# Shaping a nanobody against a DUF1642 protein

The target was a DUF1642 domain-containing protein from the Terrabacteria group. Its binding site consisted largely of loops and helices, with aromatic side chains lying among charged ones.

Target sequence: MSSKYDDLIRFIPAIKDDNFGKWIVDHENNGTLEHPIQFPFVNYSACVRELEHAIYKFDENNPDMGIHNYGDILEKNGIKWETRSMEAADVSKLDDVAIVALLLAAVRAERFCDGALMSFLESGAVLRWLERLQEIAEQ

Starting nanobody: QLQLVESGGGLVQAGGSLRLSCTASGSTGQMGWFRQGPGKEREFVAYIFSRKGITYYADSVKGRFTISRDNAKNTLYLQMNSLKSEDTAVYYCAAMGFFDGDNQLVWGKGTRVTVSS

A model of the two together, with the target as the first chain:
């Protein structure tokens, strides 16, 4: 049978070749009652939406890993839930639980800050995390 | 709590230049500049977004203003060239924080720019 990580690592080729989506900008944004403030947001690609779904499904299917508590897992590994810290994390020192916590934290960040997930995609962080997970799965 | 502090406003002659700064107290996602002229509604000036530093400008400032960001210093800039009397306004920095539990738009207190003819 396949590794439980196969549902995530299979995205590696697609993520390497994908453009992740498009930024949407609203020009009438002035912060009045008529035109309330809306910062640009991302309309993510099908590939990214499928990866997002797979990460949520992985959490649902693997409750014993406890990755829903990604904040605690990141903290134990010295990683703050913020763009700079997560992108700078040295994946060679992280186990599978920490990597999947990073993936879930990055997906969850988009619900709090439009474009956060795009940053992790464009920086190569998501790809590095998936590749580290692949390394772990091959051991 | 995310806080934004603008600086660099002042009095300048038409055709002149000013550089505004906005320092954030912590990591931010997207950032932008807005302005409110005398007797007018607040209006969008410029955004900077994405890790690649994609920018977007209001038509009225395109080609004259440049938004930029130094992520290491959590500082947003607005370089304003070829200033016109119509650019007279209080300029506000705005940011969306990367914070657990709240998708919060935060405003600075503003910095005044007066362009005299």
């Amino acid at each position: 049978m396949s590794s439980k990580y196969d549902d995530l690592i299979r995205f590696i080729p697609a993520i390497k070749d994908d453009n992740f989506g498009k930024w949407i900008v609203d020009h009438e944004n002035n912060g009045t009652l008529e035109h309330p403030i809306q910062f640009p947001f991302v309309n993510y690609s099908a590939c990214v939406r499928e990866l997002e779904h797979a990460i949520y499904k992985f959490d649902e299917n693997n409750p014993d890993m406890g990755i829903h508590n990604y904040g605690d897992i990141l903290e134990k590994n010295g990683i703050k839930w913020e763009t700079r810290s997560m992108e700078a994390a040295d994946v060679s020192k992280l186990d599978d639980v920490a990597i999947v916590a990073l993936l879930l934290a990055a997906v969850r960040a988009e619900r709090f800050c439009d474009g956060a997930l795009m940053s992790f995609l464009e920086s190569g962080a998501v790809l590095r995390w998936l590749e580290r997970l692949q390394e772990i799965a091959e051991q | 709590q995310l806080q934004l502090v603008e600086s660099g406003g002042g009095l300048v002659q038409a055709g002149g230049s000013l550089r505004l700064s906005c320092t954030a107290s912590g990591s931010t996602g997207q950032m932008g500049w807005f302005r409110q002229g005398p007797g007018k509604e607040r209006e969008f000036v410029a955004y900077i977004f994405s890790r690649k530093g994609i920018t977007y400008y209001a038509d009225s400032v395109k080609g004259r203003f440049t938004i930029s960001r130094d992520n290491a210093k959590n500082t947003l800039y607005l370089q304003m060239n070829s200033l016109k009397s119509e650019d007279t306004a209080v300029y506000y920095c705005a940011a969306m924080g990367f914070f657990d539990g709240d998708n919060q738009l935060v405003w600075g207190k503003g910095t005044r720019v007066t362009v005299s003819s």

All structures and binding effects here were computed, and only experiments could confirm them. Numbering runs sequentially along each chain, without an antibody scheme.

In the starting model, binder Q30, Y47 and F49 covered a patch formed by target W23, V25, F39 and P40. Binder F98 lay among target W81, E82, A109, C113 and A116, while binder R51 formed a salt bridge with target E87. Each design added binder mutations to the template, meaning the best design so far.

## The W23 patch and the charged residues nearby

Design 1 combined Q30Y and F99Y, and was predicted to underperform the template. Binder Q30 had hydrogen-bonded to the backbone of target P40 and D114, whereas binder F99 had only grazed the target. Replacing the amide may have cost those bonds, but no reliable pose emerged, and neither mutation could be blamed alone.

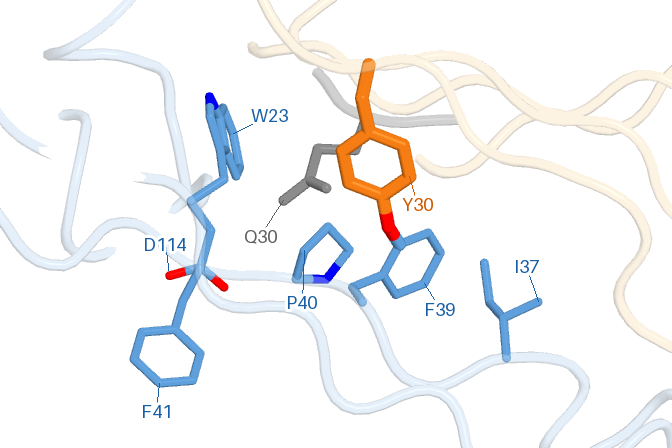
Q30Y beside target W23, F39, P40 and D114, with the old side chain gray, the new one orange and target residues blue. The close-ups each come from a single predicted structure, whose polar contacts are dashed; the description keeps to bonds found in a majority of the models.

Design 2 introduced R51S, D100Y and N103W, and predicted affinity worsened. Serine was too short and lacked the charge to replace the salt bridge to target E87. The other mutations put large rings where contact with target F112 had been light. Lost charge pairing and crowding were both plausible, though the binder could not be placed with confidence.

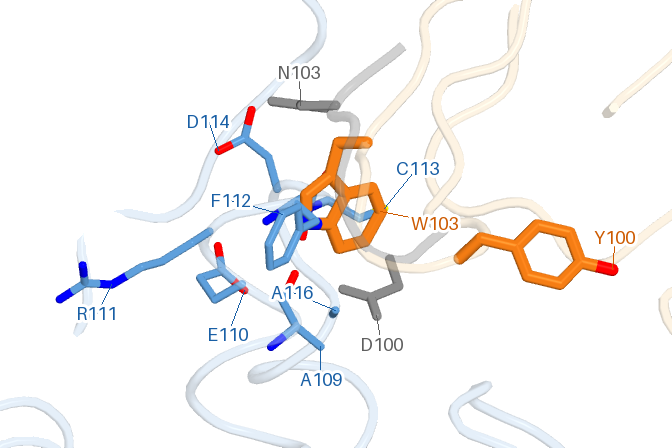
N103W and D100Y, laid onto the template's pose near target R111, F112 and C113.

The predicted effect of F49I, R51Y and N103G in design 3 was to weaken binding. The binder gave up both its charge opposite target E87 and a ring that had rested on target W23, V25 and P40. Either loss could have mattered, but the new arrangement was too uncertain to tell.

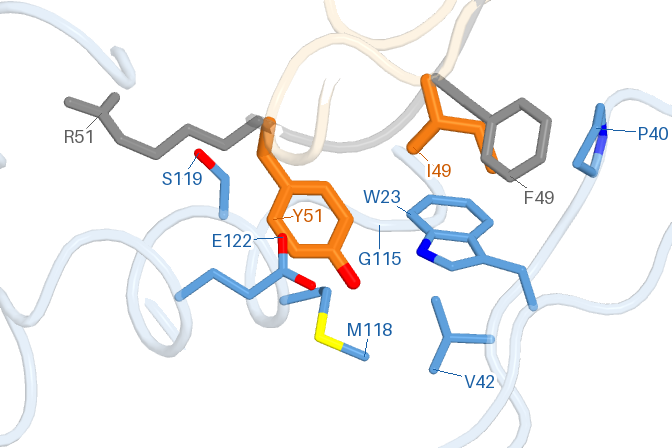
R51Y and F49I, superimposed on the template's pose near target W23, P40, S119 and E122.

G29I, Q30Y and K52S left design 4 a far stronger binder in the prediction. Where glycine had only brushed target C113, binder I29 lay against target W23 and G115. Binder Y30 kept contact with target W23 and P40 without the glutamine's hydrogen bonds, and binder S52 scarcely reached target E122.

Added nonpolar contact at position 29 was an attractive explanation, especially as Q30Y had also appeared in the weaker design 1, but its contribution was not isolated. All three mutations entered the template.

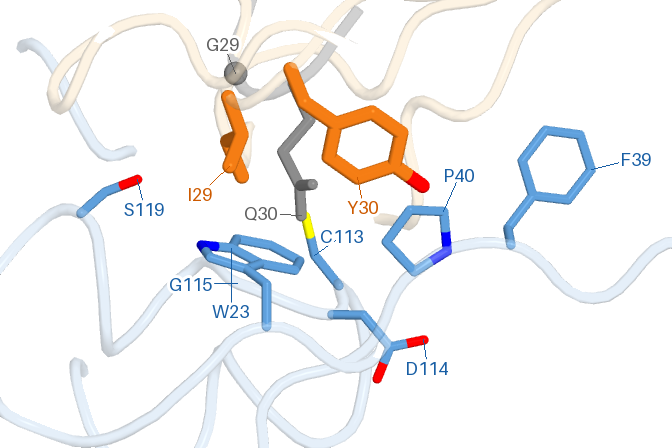
Q30Y and G29I near target W23, P40 and G115, with the old binder laid onto the new pose.

Design 5, carrying Y30F, F49V and G101A, was computed to fall far below the template. Binder F30 retained the tyrosine's partners and added target F39, while binder A101 made no lasting contact. Binder V49 still met target W23 but no longer reached V25 or P40, suggesting that valine was too small to span the patch. A backbone hydrogen bond between binder N103 and target F112 also disappeared.

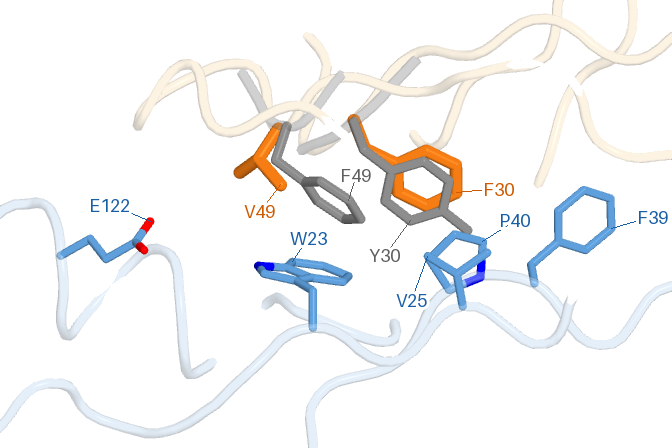
Y30F and F49V with target W23, V25, F39 and P40.

## The V25 and H27 edge, and the binder's third loop

With Y56F and D100S in design 6, predicted affinity improved. Binder F56 rested on target V25 and H27 just as tyrosine had. Binder D100 had lain against target E82, so a neutral serine may have relieved repulsion between two acids. Binder I29 also gained contact with target T83 and A116, and binder F98 with target W81. Both mutations were carried forward.

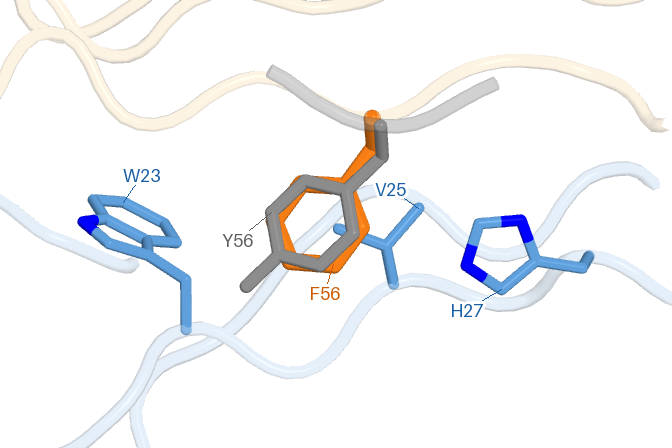
Y56F beside target W23, V25 and H27.

What F56Y and F99A did in design 7 was greatly weaken modelled binding. Either ring at binder position 56 met target V25 and H27, and either residue at 99 only skimmed target W81 and E82. Binder F98 lost contact with target T83, but these small changes hardly explained so large a drop.

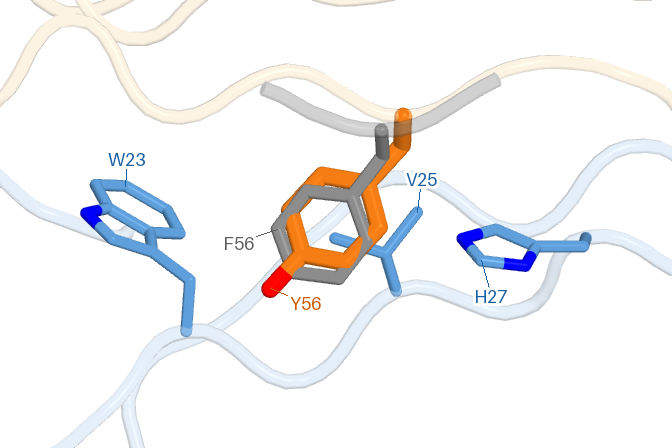
F56Y with target W23, V25 and H27.

F56Y, F99A and D102R made design 8 a stronger predicted binder than the template, which it replaced. It differed from design 7 only by D102R, so that mutation accounted for the recovery in this background. Yet binder R102, like the aspartate, made only glancing contact with target F112. Its neighbour N103 gained a backbone hydrogen bond to that target residue, suggesting an indirect effect on the shape of the binder's third loop, CDR3.

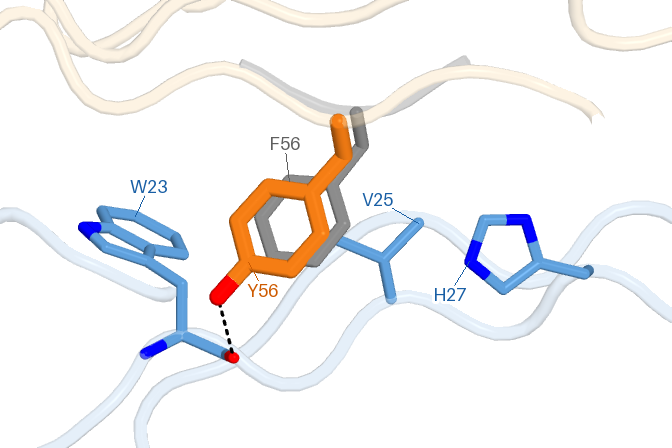
F56Y near target V25, H27 and W23.

## The surface around target W81 and C113

Design 9 carried G26V, Y30V and F98Q, and was predicted to perform far worse than the template. Binder F98 had been nestled among target residues including W81, A109, C113 and A116, with a backbone hydrogen bond to target T83. Polar glutamine probably suited this setting poorly, and Y30V removed a second ring from the interface. No dependable pose was available to check either idea.

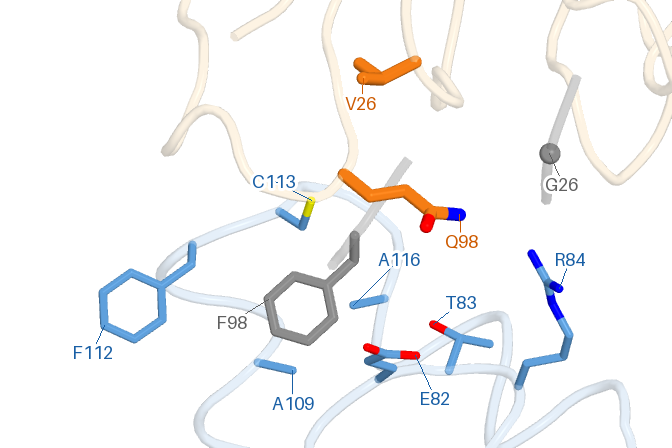
F98Q and G26V near target T83, R84, A109 and C113.

After S52K, G101L and N103Y in design 10, computed affinity fell sharply. Binder L101 lay against target W81 and binder Y103 against target F39, F112 and C113, while binder K52 hardly engaged target E122. However, the backbone hydrogen bonds from binder positions 101 and 103 to target W81 and F112 were gone. Extra side-chain contact apparently did not compensate for a disturbed backbone fit.

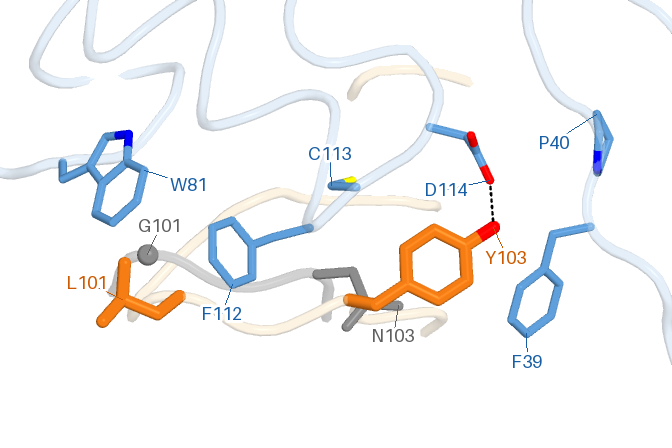
N103Y and G101L with target F39, W81, F112 and C113.

In design 11, the expected effect of I29M, Y30F and F98D was much weaker binding. Aspartate put a charge at a position with largely nonpolar surroundings, where shedding water would be costly. Flexible methionine also replaced the isoleucine that had contacted target W23, T83, G115 and A116. The pose was uncertain, so these remained possible causes only.

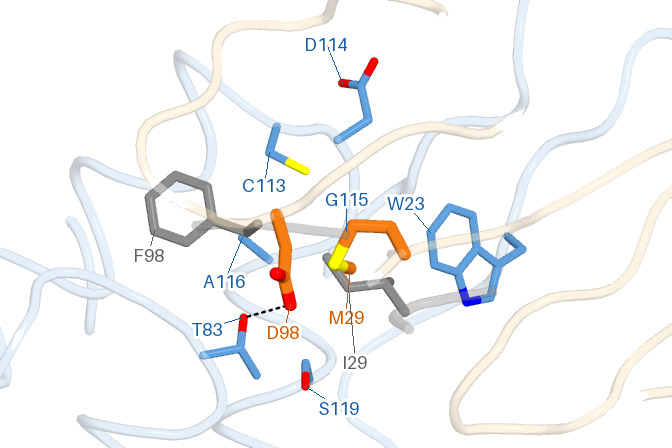
I29M and F98D near target W23, T83, C113 and A116.

Y56V, S100V and L105V left design 12 a far weaker predicted binder. Binder V56 still reached target V25, and binder V105 still met target F39. Binder V100, however, lost the serine's backbone hydrogen bond to target W81, and binder F98 lost its own to target T83. Valine branches close to the backbone and may have distorted the loop.

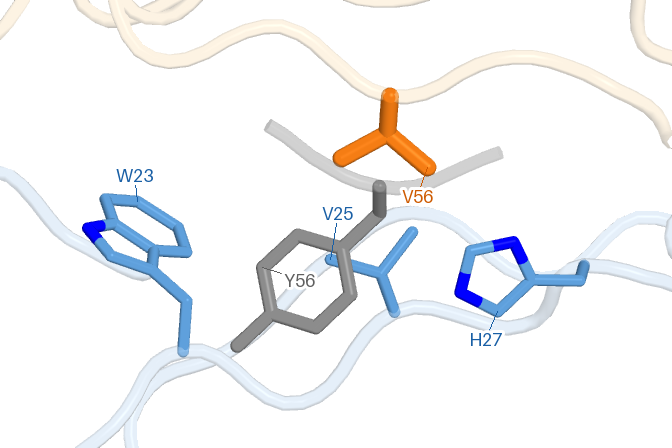
Y56V alongside target W23, V25 and H27.

## The aromatic contacts across the site

Design 13 paired F49V with F98Q and ranked far below the template in predicted binding. It removed one ring from the target's W23 patch and another from the surface around target C113. No trustworthy pose was found, but the result was consistent with earlier replacements of either phenylalanine.

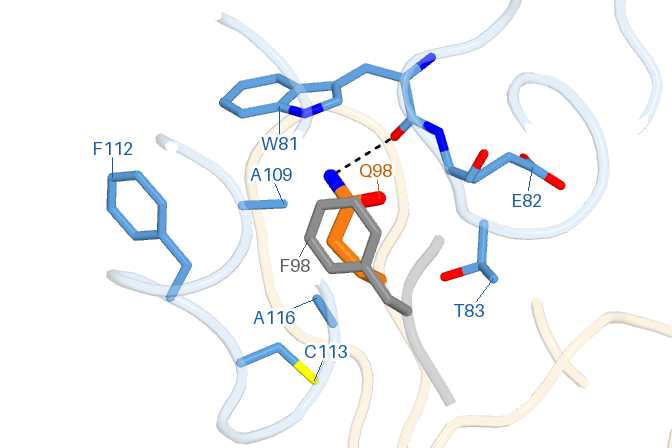
F98Q among target W81, T83, A109, C113 and A116.

Design 14 introduced Y30F and S52F, and modelled affinity declined. Binder F30 added contact with target F39, and binder F52 settled against target E122, so lost contacts did not explain the result. A nonpolar ring beside an acid may have been unfavorable, or the tyrosine hydroxyl may have been useful.

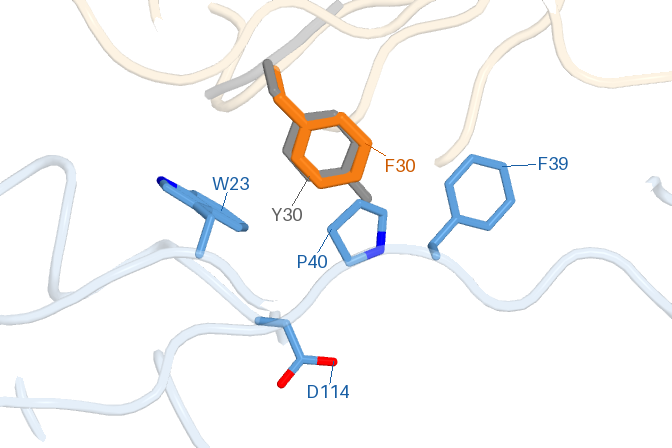
Y30F beside target W23, F39, P40 and D114.

What S27N, F49V and F98I did in design 15 was weaken predicted binding severely. Binder N27 reached target R84, but binder V49 again lost target V25 and P40. Binder I98 kept most of the ring's partners, exchanging target C113 for F120. Even so, the backbone hydrogen bonds from binder positions 98, 100 and 101 vanished, suggesting that hydrophobicity alone might not hold this loop in place.

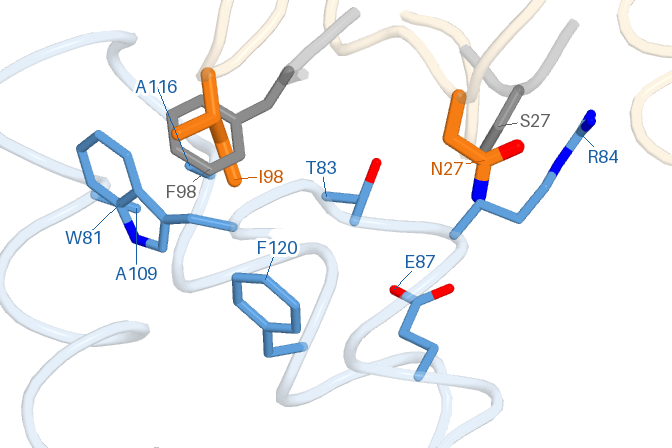
F98I and S27N with target W81, R84, A109 and F120.

I29K, A99K and L105F left design 16 a much weaker binder by computation. Lysine brought a charge to binder position 29, whose partners had been uncharged, and phenylalanine needed more room than leucine beside target F39. Either could have disrupted the fit, although the complex could not be modelled reliably.

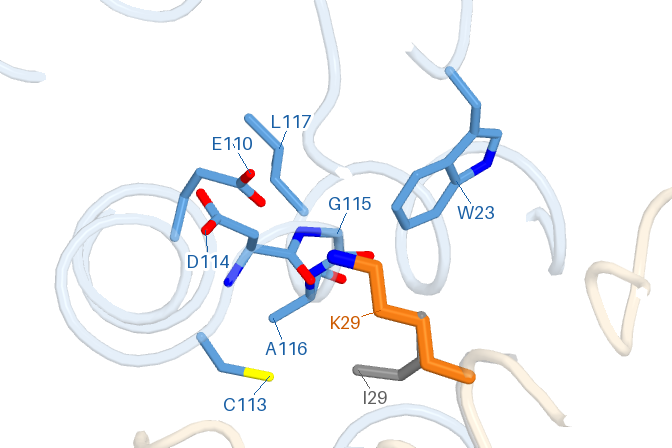
I29K, placed on the template's pose near target W23, G115 and A116.

## The interface as a whole

Design 8 was the best overall, with a confidently modelled interface and far better predicted binding than the start. It carried G29I, Q30Y, K52S, F99A, D100S and D102R, position 56 having returned to tyrosine.

Final nanobody: QLQLVESGGGLVQAGGSLRLSCTASGSTIYMGWFRQGPGKEREFVAYIFSRSGITYYADSVKGRFTISRDNAKNTLYLQMNSLKSEDTAVYYCAAMGFASGRNQLVWGKGTRVTVSS

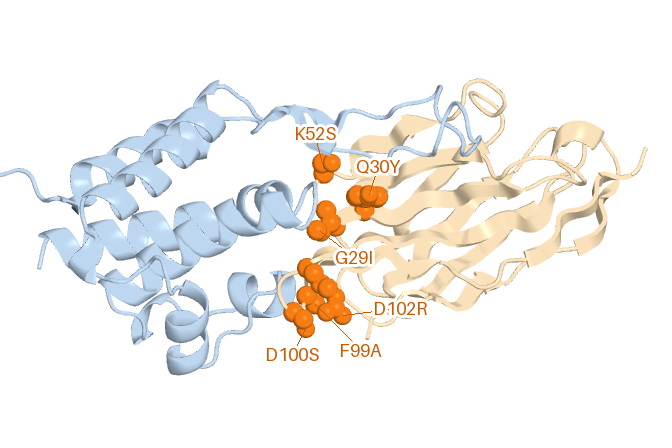
The final complex, with the target pale blue, the binder pale orange and side chains that differ from the start as orange spheres.

The predictions favored nonpolar and aromatic side chains over the target's W23 patch, supplied by binder I29, Y30 and F49. Binder Y47 and Y56 covered target V25, and binder F34, L105 and W107 covered target F39. Binder R51 provided a positive partner for target E87.

In CDR3, they favored phenylalanine at 98, small residues at 100 and 101, arginine at 102 and asparagine at 103, with backbone hydrogen bonds to target W81, T83 and F112. Only D102R was isolated, so the other preferences rested on contacts and grouped mutations.

The changes to avoid, by these predictions, were replacing the rings at binder positions 49 and 98, placing charge at 29 or 98, removing the arginine at 51, and adding bulk at 100, 101 or 103 at the expense of backbone hydrogen bonds.